The target was the acyl carrier protein of Pectobacterium brasiliense, a member of a family of small proteins that carry acyl intermediates during biosynthesis.

Target sequence: MIDKKQLTDTIISIANSLDDNFSLVSSAQDTFSKMAIDSLGFVKLLVGIEERYQFEFDERDLDLSKYHTIEDLITTTYKYVNI

Its binding site comprised a largely hydrophobic helical stretch (L40, V43, K44, L46, V47), a charged cluster (E50, E51, R52) and a loop (Q54 to F57), bordered by I14, E59 and L62. The binder was an antibody Fv, numbered sequentially along each chain.

Starting design: VH: EVQLQESGPSLVKPSQTLSLTCSVTGDSVTNLIVSWIRKFPGNKLEYMGYINVDGNANYHPSLKSRISITRDTSKNQYYLQLNSVTTEDTATYYCASLTKAVWGAGTTVTVSS VL: DIVLTQSPATLSVTPGDSVSLSCRASQSRRDILHWYQQKSHESPRLLIKYVSQLESGIPSRFSGSGSGTDFTLSINSVETEDFGMYFCQQESSFPYTFGGGTKLEIK

In silico complex, binder last:
């Protein structure tokens, strides 16, 4: 079972490790629009999470438009990593 | 500039364990995700598995019962073990950091009696 | 597993020709498809990542396109250095898989 604080820290770390045109993430409350993330950058973020925790998001969870903030992605991810 | 180099035996007998090393320069294994990929005679490529930055590995389901991918952070090396090999495991083996777009030179392993 | 089928298996061309190589996926989850070149006695070299993104240092005569299950690598005006094997690779779903390859050879 993974601690939600650990998940939050890991997802922020993955986001900041991507060598794209992102603004640096400092908080789970940061919005994806503030990050200037595009659909390709978001795909890379999801792949990083999937590889780190060895699961695959359902198709309905793959779309950037579903998410407003990093916290929204953390909440969705938490459902997969705590099953 | 990350560089990867495979090493290990070029000949392994059937039923034995194939053990390969991937040596890393230019970055720490704690910052990398490394994949093991092999190329069979006839040019077929197979993705064997990967090991992520925290040392957890994920394996191709067909190999899961006999493969191990590990690392040693003090030696800055990755290791591939493949148990119970057969002649069908004859291949050129690569370690690669796909996110860095860097591949080792590959090492050819023949499984033969 | 997602099976990638590349066609044609062999493509014979003269330097200066423009060519297209096909890669078809057995199913689609998201468009994460990469293209590699492998020349004799060399390691694979990444050409195109994420369907259409040219890797740094790769000549602009290489381009990628496609979506869903159908993907294409295009080489505009083939040069003598381009002959060799070309593989597509998917990272859409684990286990990640490669196509069977297309051999680009001199006519």
């Amino acid at each position: 079972m993974i601690d939600k604080k650990q998940l939050t820290d890991t997802i922020i770390s993955i986001a900041n490790s991507l060598d794209d045109n992102f603004s640096l993430v400092s908080s789970a409350q940061d919005t994806f629009s503030k990050m200037a993330i595009d659909s390709l950058g978001f795909v890379k973020l999801l792949v990083g999470i999937e590889e780190r925790y060895q699961f695959e998001f359902d198709e309905r969870d793959l779309d950037l438009s579903k998410y407003h903030t990093i916290e929204d992605l953390i909440t969705t991810t938490y459902k997969y990593v705590n099953i | 500039e990350v560089q990867l180099q495979e090493s290990g035996p070029s000949l392994v007998k059937p039923s034995q364990t194939l053990s390969l090393t991937c040596s890393v320069t230019g970055d720490s294994v704690t910052n990398l995700i490394v994949s093991w990929i092999r190329k069979f005679p006839g040019n077929k490529l197979e993705y064997m598995g990967y090991i992520n930055v925290d040392g957890n590995a994920n394996y191709h389901p067909s190999l899961k019962s006999r493969i191990s991918i590990t690392r040693d952070t003090s030696k800055n090396q990755y290791y591939l073990q493949l148990n119970s090999v057969t002649t069908e495991d004859t291949a050129t083996y690569y370690c690669a950091s796909l996110t860095k777009a860097v591949w080792g030179a590959g090492t050819t392993v023949t499984v033969s009696s | 597993d997602i099976v990638l089928t590349q066609s044609p298996a062999t493509l014979s061309v003269t330097p200066g020709d423009s060519v297209s190589l096909s890669c078809r996926a057995s199913q689609s989850r998201r468009d994460i498809l990469h293209w590699y070149q492998q020349k004799s006695h060399e390691s694979p070299r990444l050409l195109i990542k994420y369907v259409s993104q040219l890797e740094s240092g790769i000549p602009s005569r290489f381009s990628g396109s496609g979506s869903g299950t159908d993907f294409t690598l295009s080489i505009n005006s083939v040069e003598t250095e381009d002959f060799g094997m070309y593989f597509c690779q998917q990272e859409s779903s684990f286990p990640y898989t490669f196509g069977g390859g297309t051999k680009l050879e001199i006519k």

All structures and binding outcomes described here came from computation, and none from experiment. Each mutant was compared with the parent, the best design at that point.

## Heavy-chain D54→Y

Heavy-chain D54→Y was predicted to be strongly deleterious. The CDR-H2 aspartate had rested against target R52, whereas the tyrosine mutant could not be placed on the target with confidence. Losing a negative charge beside the arginine may have mattered in this background, but no reliable structure was available to show it.

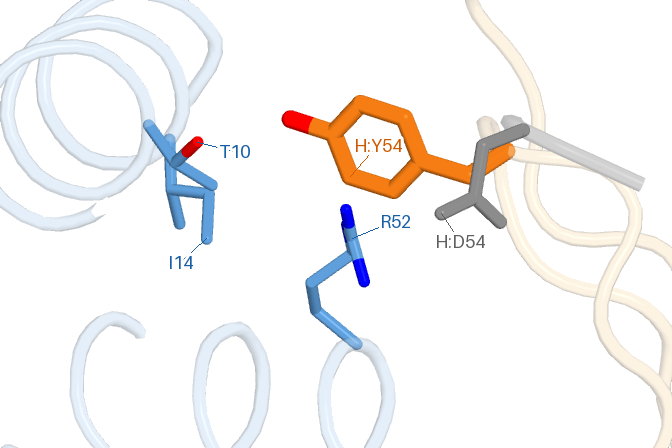
Heavy-chain D54→Y near target T10, I14 and R52, with the old side chain gray, the new one orange and target residues blue. Here and below, any dashes link polar atoms that lie close in one sampled model; the text goes by what most predictions agree on, which may be fewer bonds.

## Light-chain F94→R

Light-chain F94→R outperformed the parent in silico. The CDR-L3 phenylalanine had contributed only a backbone hydrogen bond to target E56. Arginine kept that bond, packed against Q54 and E56, and hydrogen-bonded to the F55 backbone. A long, positive hydrogen-bond donor plausibly suited this acidic loop better. Meanwhile, heavy-chain N56 gained a backbone hydrogen bond to target Q54, and heavy-chain N58 lost its packing there. This mutant became the parent.

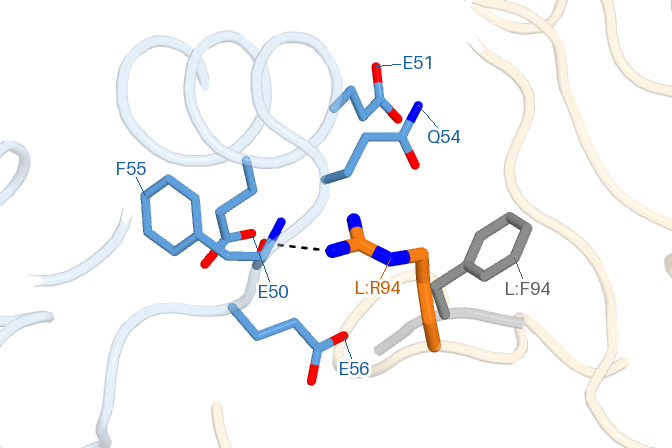
Light-chain F94→R with target E50, E51, Q54, F55 and E56.

## Heavy-chain D54→Y with light-chain R94

On the new parent, heavy-chain D54→Y was computed to be favorable. Tyrosine gave up the aspartate's salt bridge to target R52 but lay against both E51 and R52. Heavy-chain Y50 and N52 traded hydrogen bonds with the target backbone for bonds to the E51 side chain, while heavy-chain N56 packed on Q54 and heavy-chain V53 left R52.

The two tests of this mutation differed only at light-chain position 94, suggesting that arginine there secured a pose in which the ring could be useful. The tyrosine was carried forward.

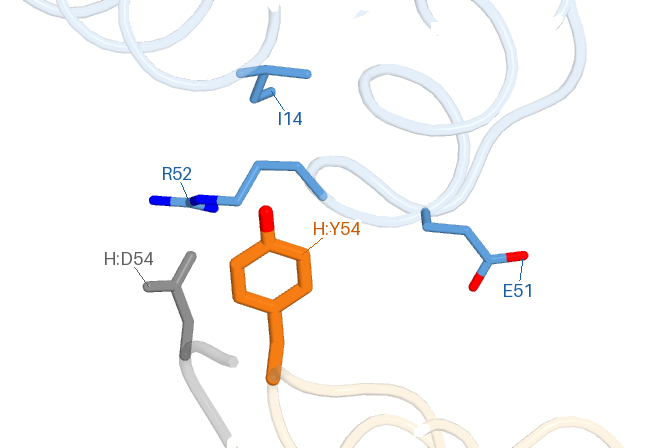
Heavy-chain D54→Y with target I14, E51 and R52.

## Heavy-chain Y54→D + light-chain S93→A

Heavy-chain Y54→D + light-chain S93→A underperformed in silico. Aspartate restored the salt bridge to target R52, but the ring's packing on E51 disappeared, as did the bonds from heavy-chain Y50 and N52 to that glutamate's side chain. Light-chain position 93 only grazed E56 as either serine or alanine. The loss was consistent with undoing the previous gain, although the alanine's share was not isolated.

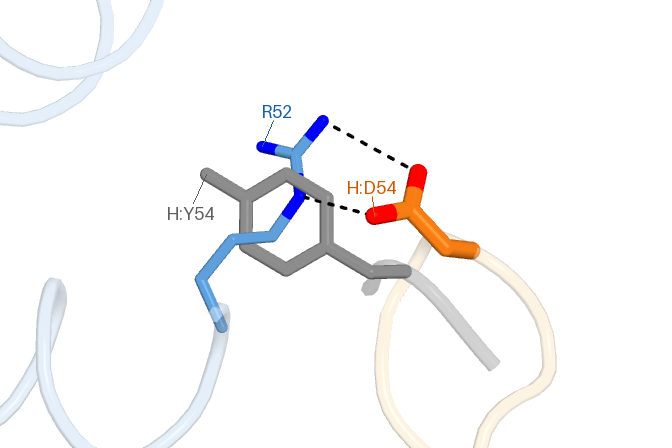
Heavy-chain Y54→D beside target R52, with the old binder superimposed on the new pose.

## Heavy-chain Y50→H + light-chain I32→L

The mutant carrying heavy-chain Y50→H + light-chain I32→L was expected to be a much weaker binder. Histidine in CDR-H2 still hydrogen-bonded to and packed on target E51, and leucine in CDR-L1 still touched V43. Elsewhere, light-chain S93 gained a hydrogen bond to E56, but heavy-chain Y54 lost its packing on E51, light-chain R29 its packing on E56, and light-chain R94 its bond to the F55 backbone. Altered side-chain shapes may have shifted the fit, though neither mutation could be blamed individually.

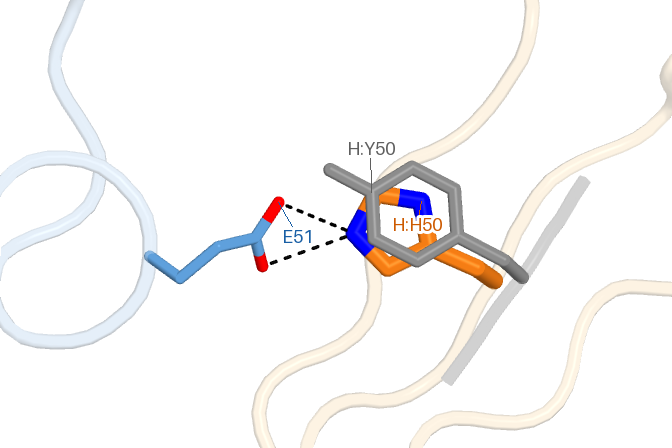
Heavy-chain Y50→H beside target E51.

## Light-chain R94→S

Light-chain R94→S was computed to be highly unfavorable. In the parent, the arginine by now formed salt bridges with target E51 and E56 in addition to its hydrogen bonds along the loop. With serine, no reliable binding mode emerged, probably because a short, neutral side chain could not span the two glutamates.

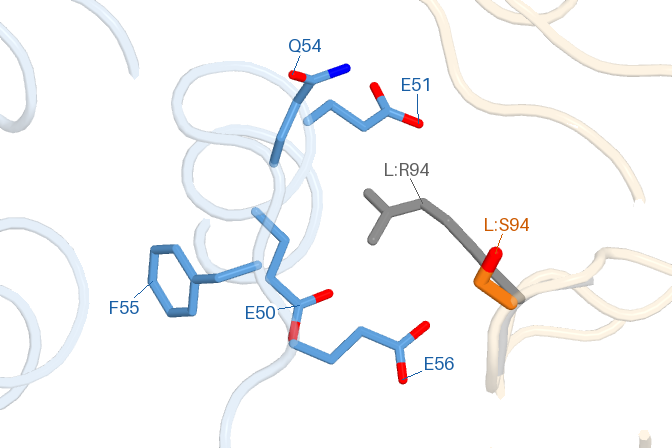
Light-chain R94→S with target E50, E51, Q54, F55 and E56.

## Light-chain Y96→R

Light-chain Y96→R underperformed by a wide margin in silico. The CDR-L3 tyrosine's hydrogen bond to target E51 became a salt bridge, but light-chain R94 lost its own salt bridge to E56. A second arginine so close may have disturbed the first, or the ring may have been needed to support the loop.

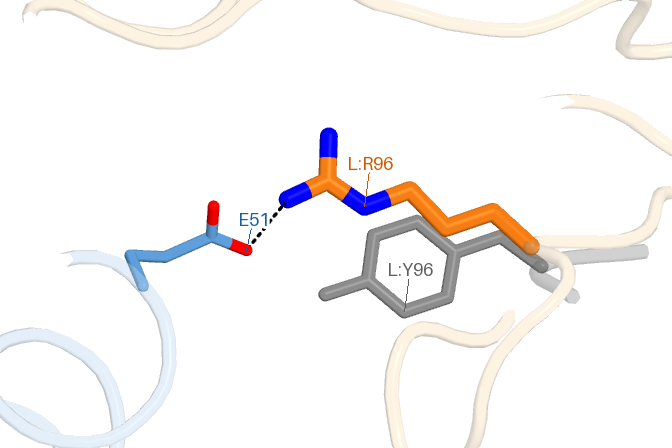
Light-chain Y96→R beside target E51.

## Light-chain S28→K + Q53→Y

Light-chain S28→K + Q53→Y was predicted to be beneficial. In CDR-L1, lysine made only marginal contact with target E59, as serine had. In CDR-L2, glutamine had scarcely reached L40, whereas tyrosine packed against it, joining light-chain Y50 on that leucine. Light-chain S93 also gained a hydrogen bond to E56. Covering a hydrophobic residue with a ring offered one explanation, but the lysine might also have helped through longer-range attraction to the acidic surface. Both mutations entered the parent.

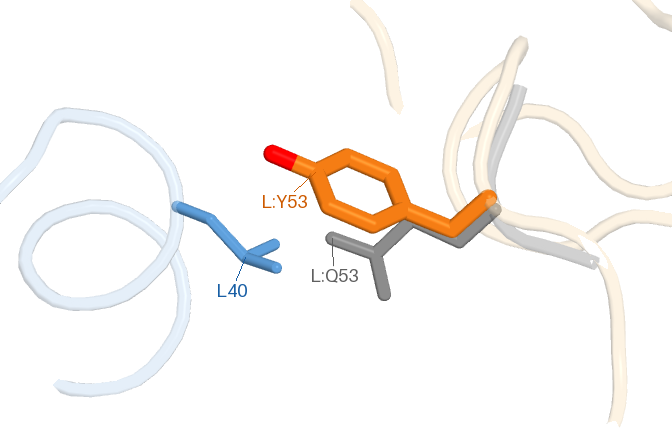
Light-chain Q53→Y beside target L40.

## Heavy-chain Y50→V + light-chain R29→M

Heavy-chain Y50→V + light-chain R29→M was predicted to be severely deleterious. The tyrosine had packed on and hydrogen-bonded to target E51. The CDR-L1 arginine had formed a salt bridge with E50, bonded to the F57 backbone and packed on E56 and L62. Neither hydrophobic replacement could supply those polar interactions, and the modelled complex was left uncertain. Either loss, or both, could have been responsible.

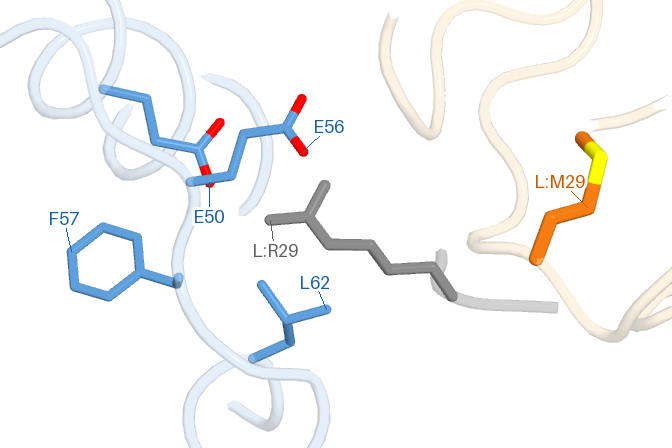
Light-chain R29→M with target E50, E56, F57 and L62, the mutant overlaid on the parent's pose.

## Light-chain R30→F

With light-chain R30→F, the antibody was expected to be a far weaker binder. This CDR-L1 arginine had paired with target E50 and lain against L62, and the mutant had no dependable pose. Phenylalanine might in principle have suited the leucine, but it offered nothing to balance the glutamate's charge.

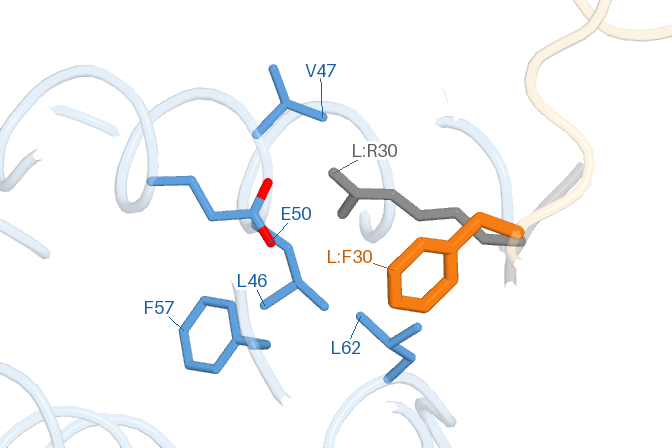
Light-chain R30→F with target L46, V47, E50, F57 and L62, the mutant overlaid on the parent's pose.

## Light-chain Y96→V

Light-chain Y96→V was computed to be markedly unfavorable. In the current parent the tyrosine only brushed target E51, yet the valine mutant could not be positioned reliably. Direct contacts did not explain so large an effect. The ring may instead have supported CDR-L3 or the junction between the antibody chains.

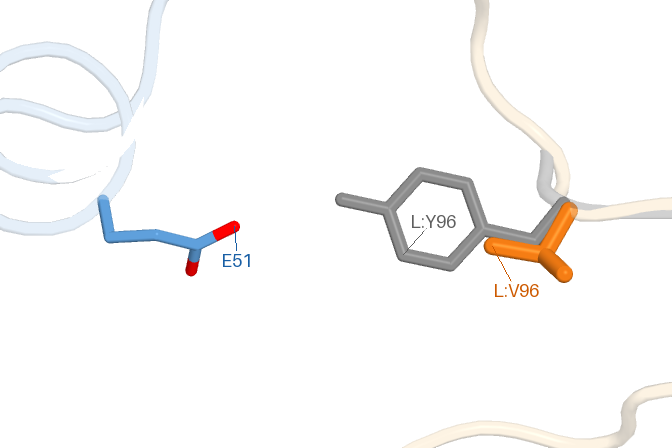
Light-chain Y96→V beside target E51, the mutant overlaid on the parent's pose.

## Light-chain R94→N

Light-chain R94→N greatly underperformed the parent in silico. Arginine had bridged target E51 and E56 and bonded to the F55 backbone, while asparagine yielded no trustworthy complex. Taken with phenylalanine and serine, this suggested that the position needed length and positive charge together, and that bulk or hydrogen bonding alone was insufficient.

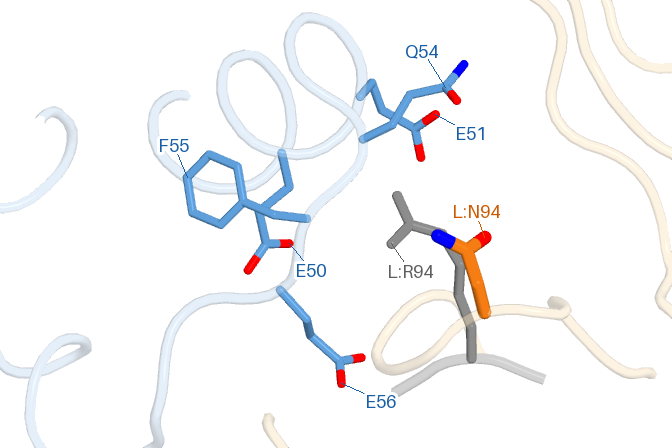
Light-chain R94→N with target E50, E51, Q54, F55 and E56.

## Heavy-chain Y54→D + light-chain Y53→L

Heavy-chain Y54→D + light-chain Y53→L was predicted to be strongly deleterious. Leucine maintained packing on target L40, and aspartate recovered the R52 salt bridge. However, E51 lost the packing of heavy-chain Y54, its side-chain hydrogen bonds from heavy-chain Y50 and N52, and its salt bridge with light-chain R94. The unravelling around E51 echoed the earlier reversion to aspartate, but the leucine's effect could not be separated.

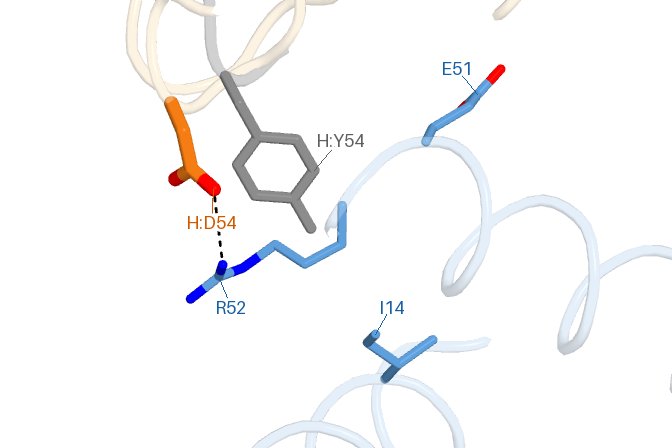
Heavy-chain Y54→D with target I14, E51 and R52.

## Light-chain Y96→H

Light-chain Y96→H was predicted to be neutral, and the parent was retained. Tyrosine had made only glancing contact with target E51, and histidine made no persistent target contact. Since histidine was tolerated where arginine and valine were not, an aromatic ring seemed to matter here more than a bond to the target.

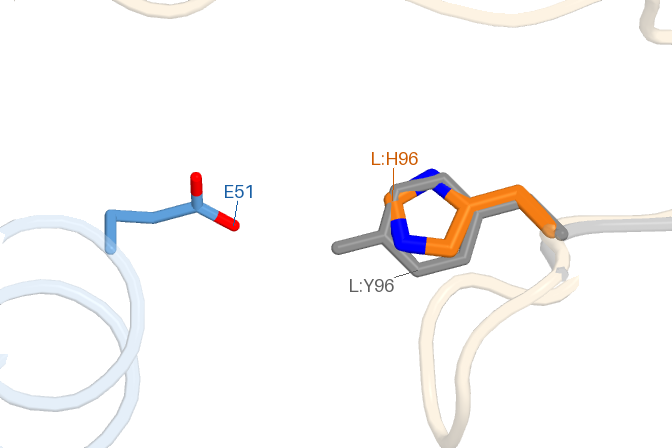
Light-chain Y96→H beside target E51.

## Light-chain R30→Y

Light-chain R30→Y was computed to be very unfavorable. In place of the arginine's salt bridge to target E50 and packing on L62, the mutant showed no well-defined interface. Adding a hydroxyl to the ring did not rescue what phenylalanine had lost, which pointed to a need for arginine's charge or flexibility.

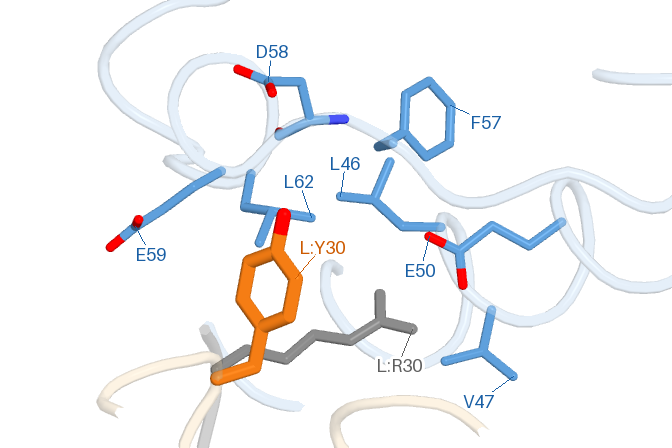
Light-chain R30→Y with target L46, V47, E50, F57, D58, E59 and L62, the mutant overlaid on the parent's pose.

## The final design and the target's preferences

The best design combined heavy-chain D54→Y with light-chain S28→K + Q53→Y + F94→R. It had a confidently modelled interface and was expected to be a much stronger binder than the starting antibody.

Final design: VH: EVQLQESGPSLVKPSQTLSLTCSVTGDSVTNLIVSWIRKFPGNKLEYMGYINVYGNANYHPSLKSRISITRDTSKNQYYLQLNSVTTEDTATYYCASLTKAVWGAGTTVTVSS VL: DIVLTQSPATLSVTPGDSVSLSCRASQKRRDILHWYQQKSHESPRLLIKYVSYLESGIPSRFSGSGSGTDFTLSINSVETEDFGMYFCQQESSRPYTFGGGTKLEIK

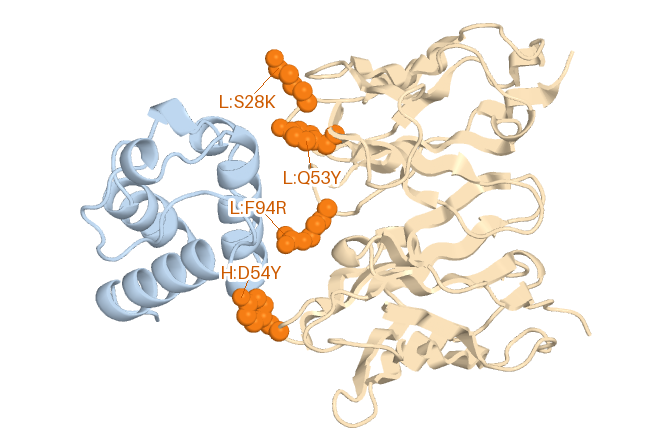
The final complex, with the target pale blue, the binder pale orange and side chains that differ from the start as orange spheres.

The predictions favored long, positive side chains against the target's glutamates, with light-chain R29 and R30 meeting E50 and light-chain R94 spanning E51 and E56. Once R94 was present, they preferred tyrosine to aspartate at heavy-chain 54, covering target E51 and R52 while heavy-chain Y50 and N52 supplied hydrogen bonds to E51. On the hydrophobic stretch, the favored design placed light-chain I32 against V43 and light-chain Y50 and Y53 against L40, although these residues were never varied alone.

The predictions argued against short neutral residues at light-chain 94, aromatic residues at light-chain 30, and valine or arginine in place of the ring at light-chain 96. They also disfavored gaining a new salt bridge at the expense of the existing network around target E51 and E56.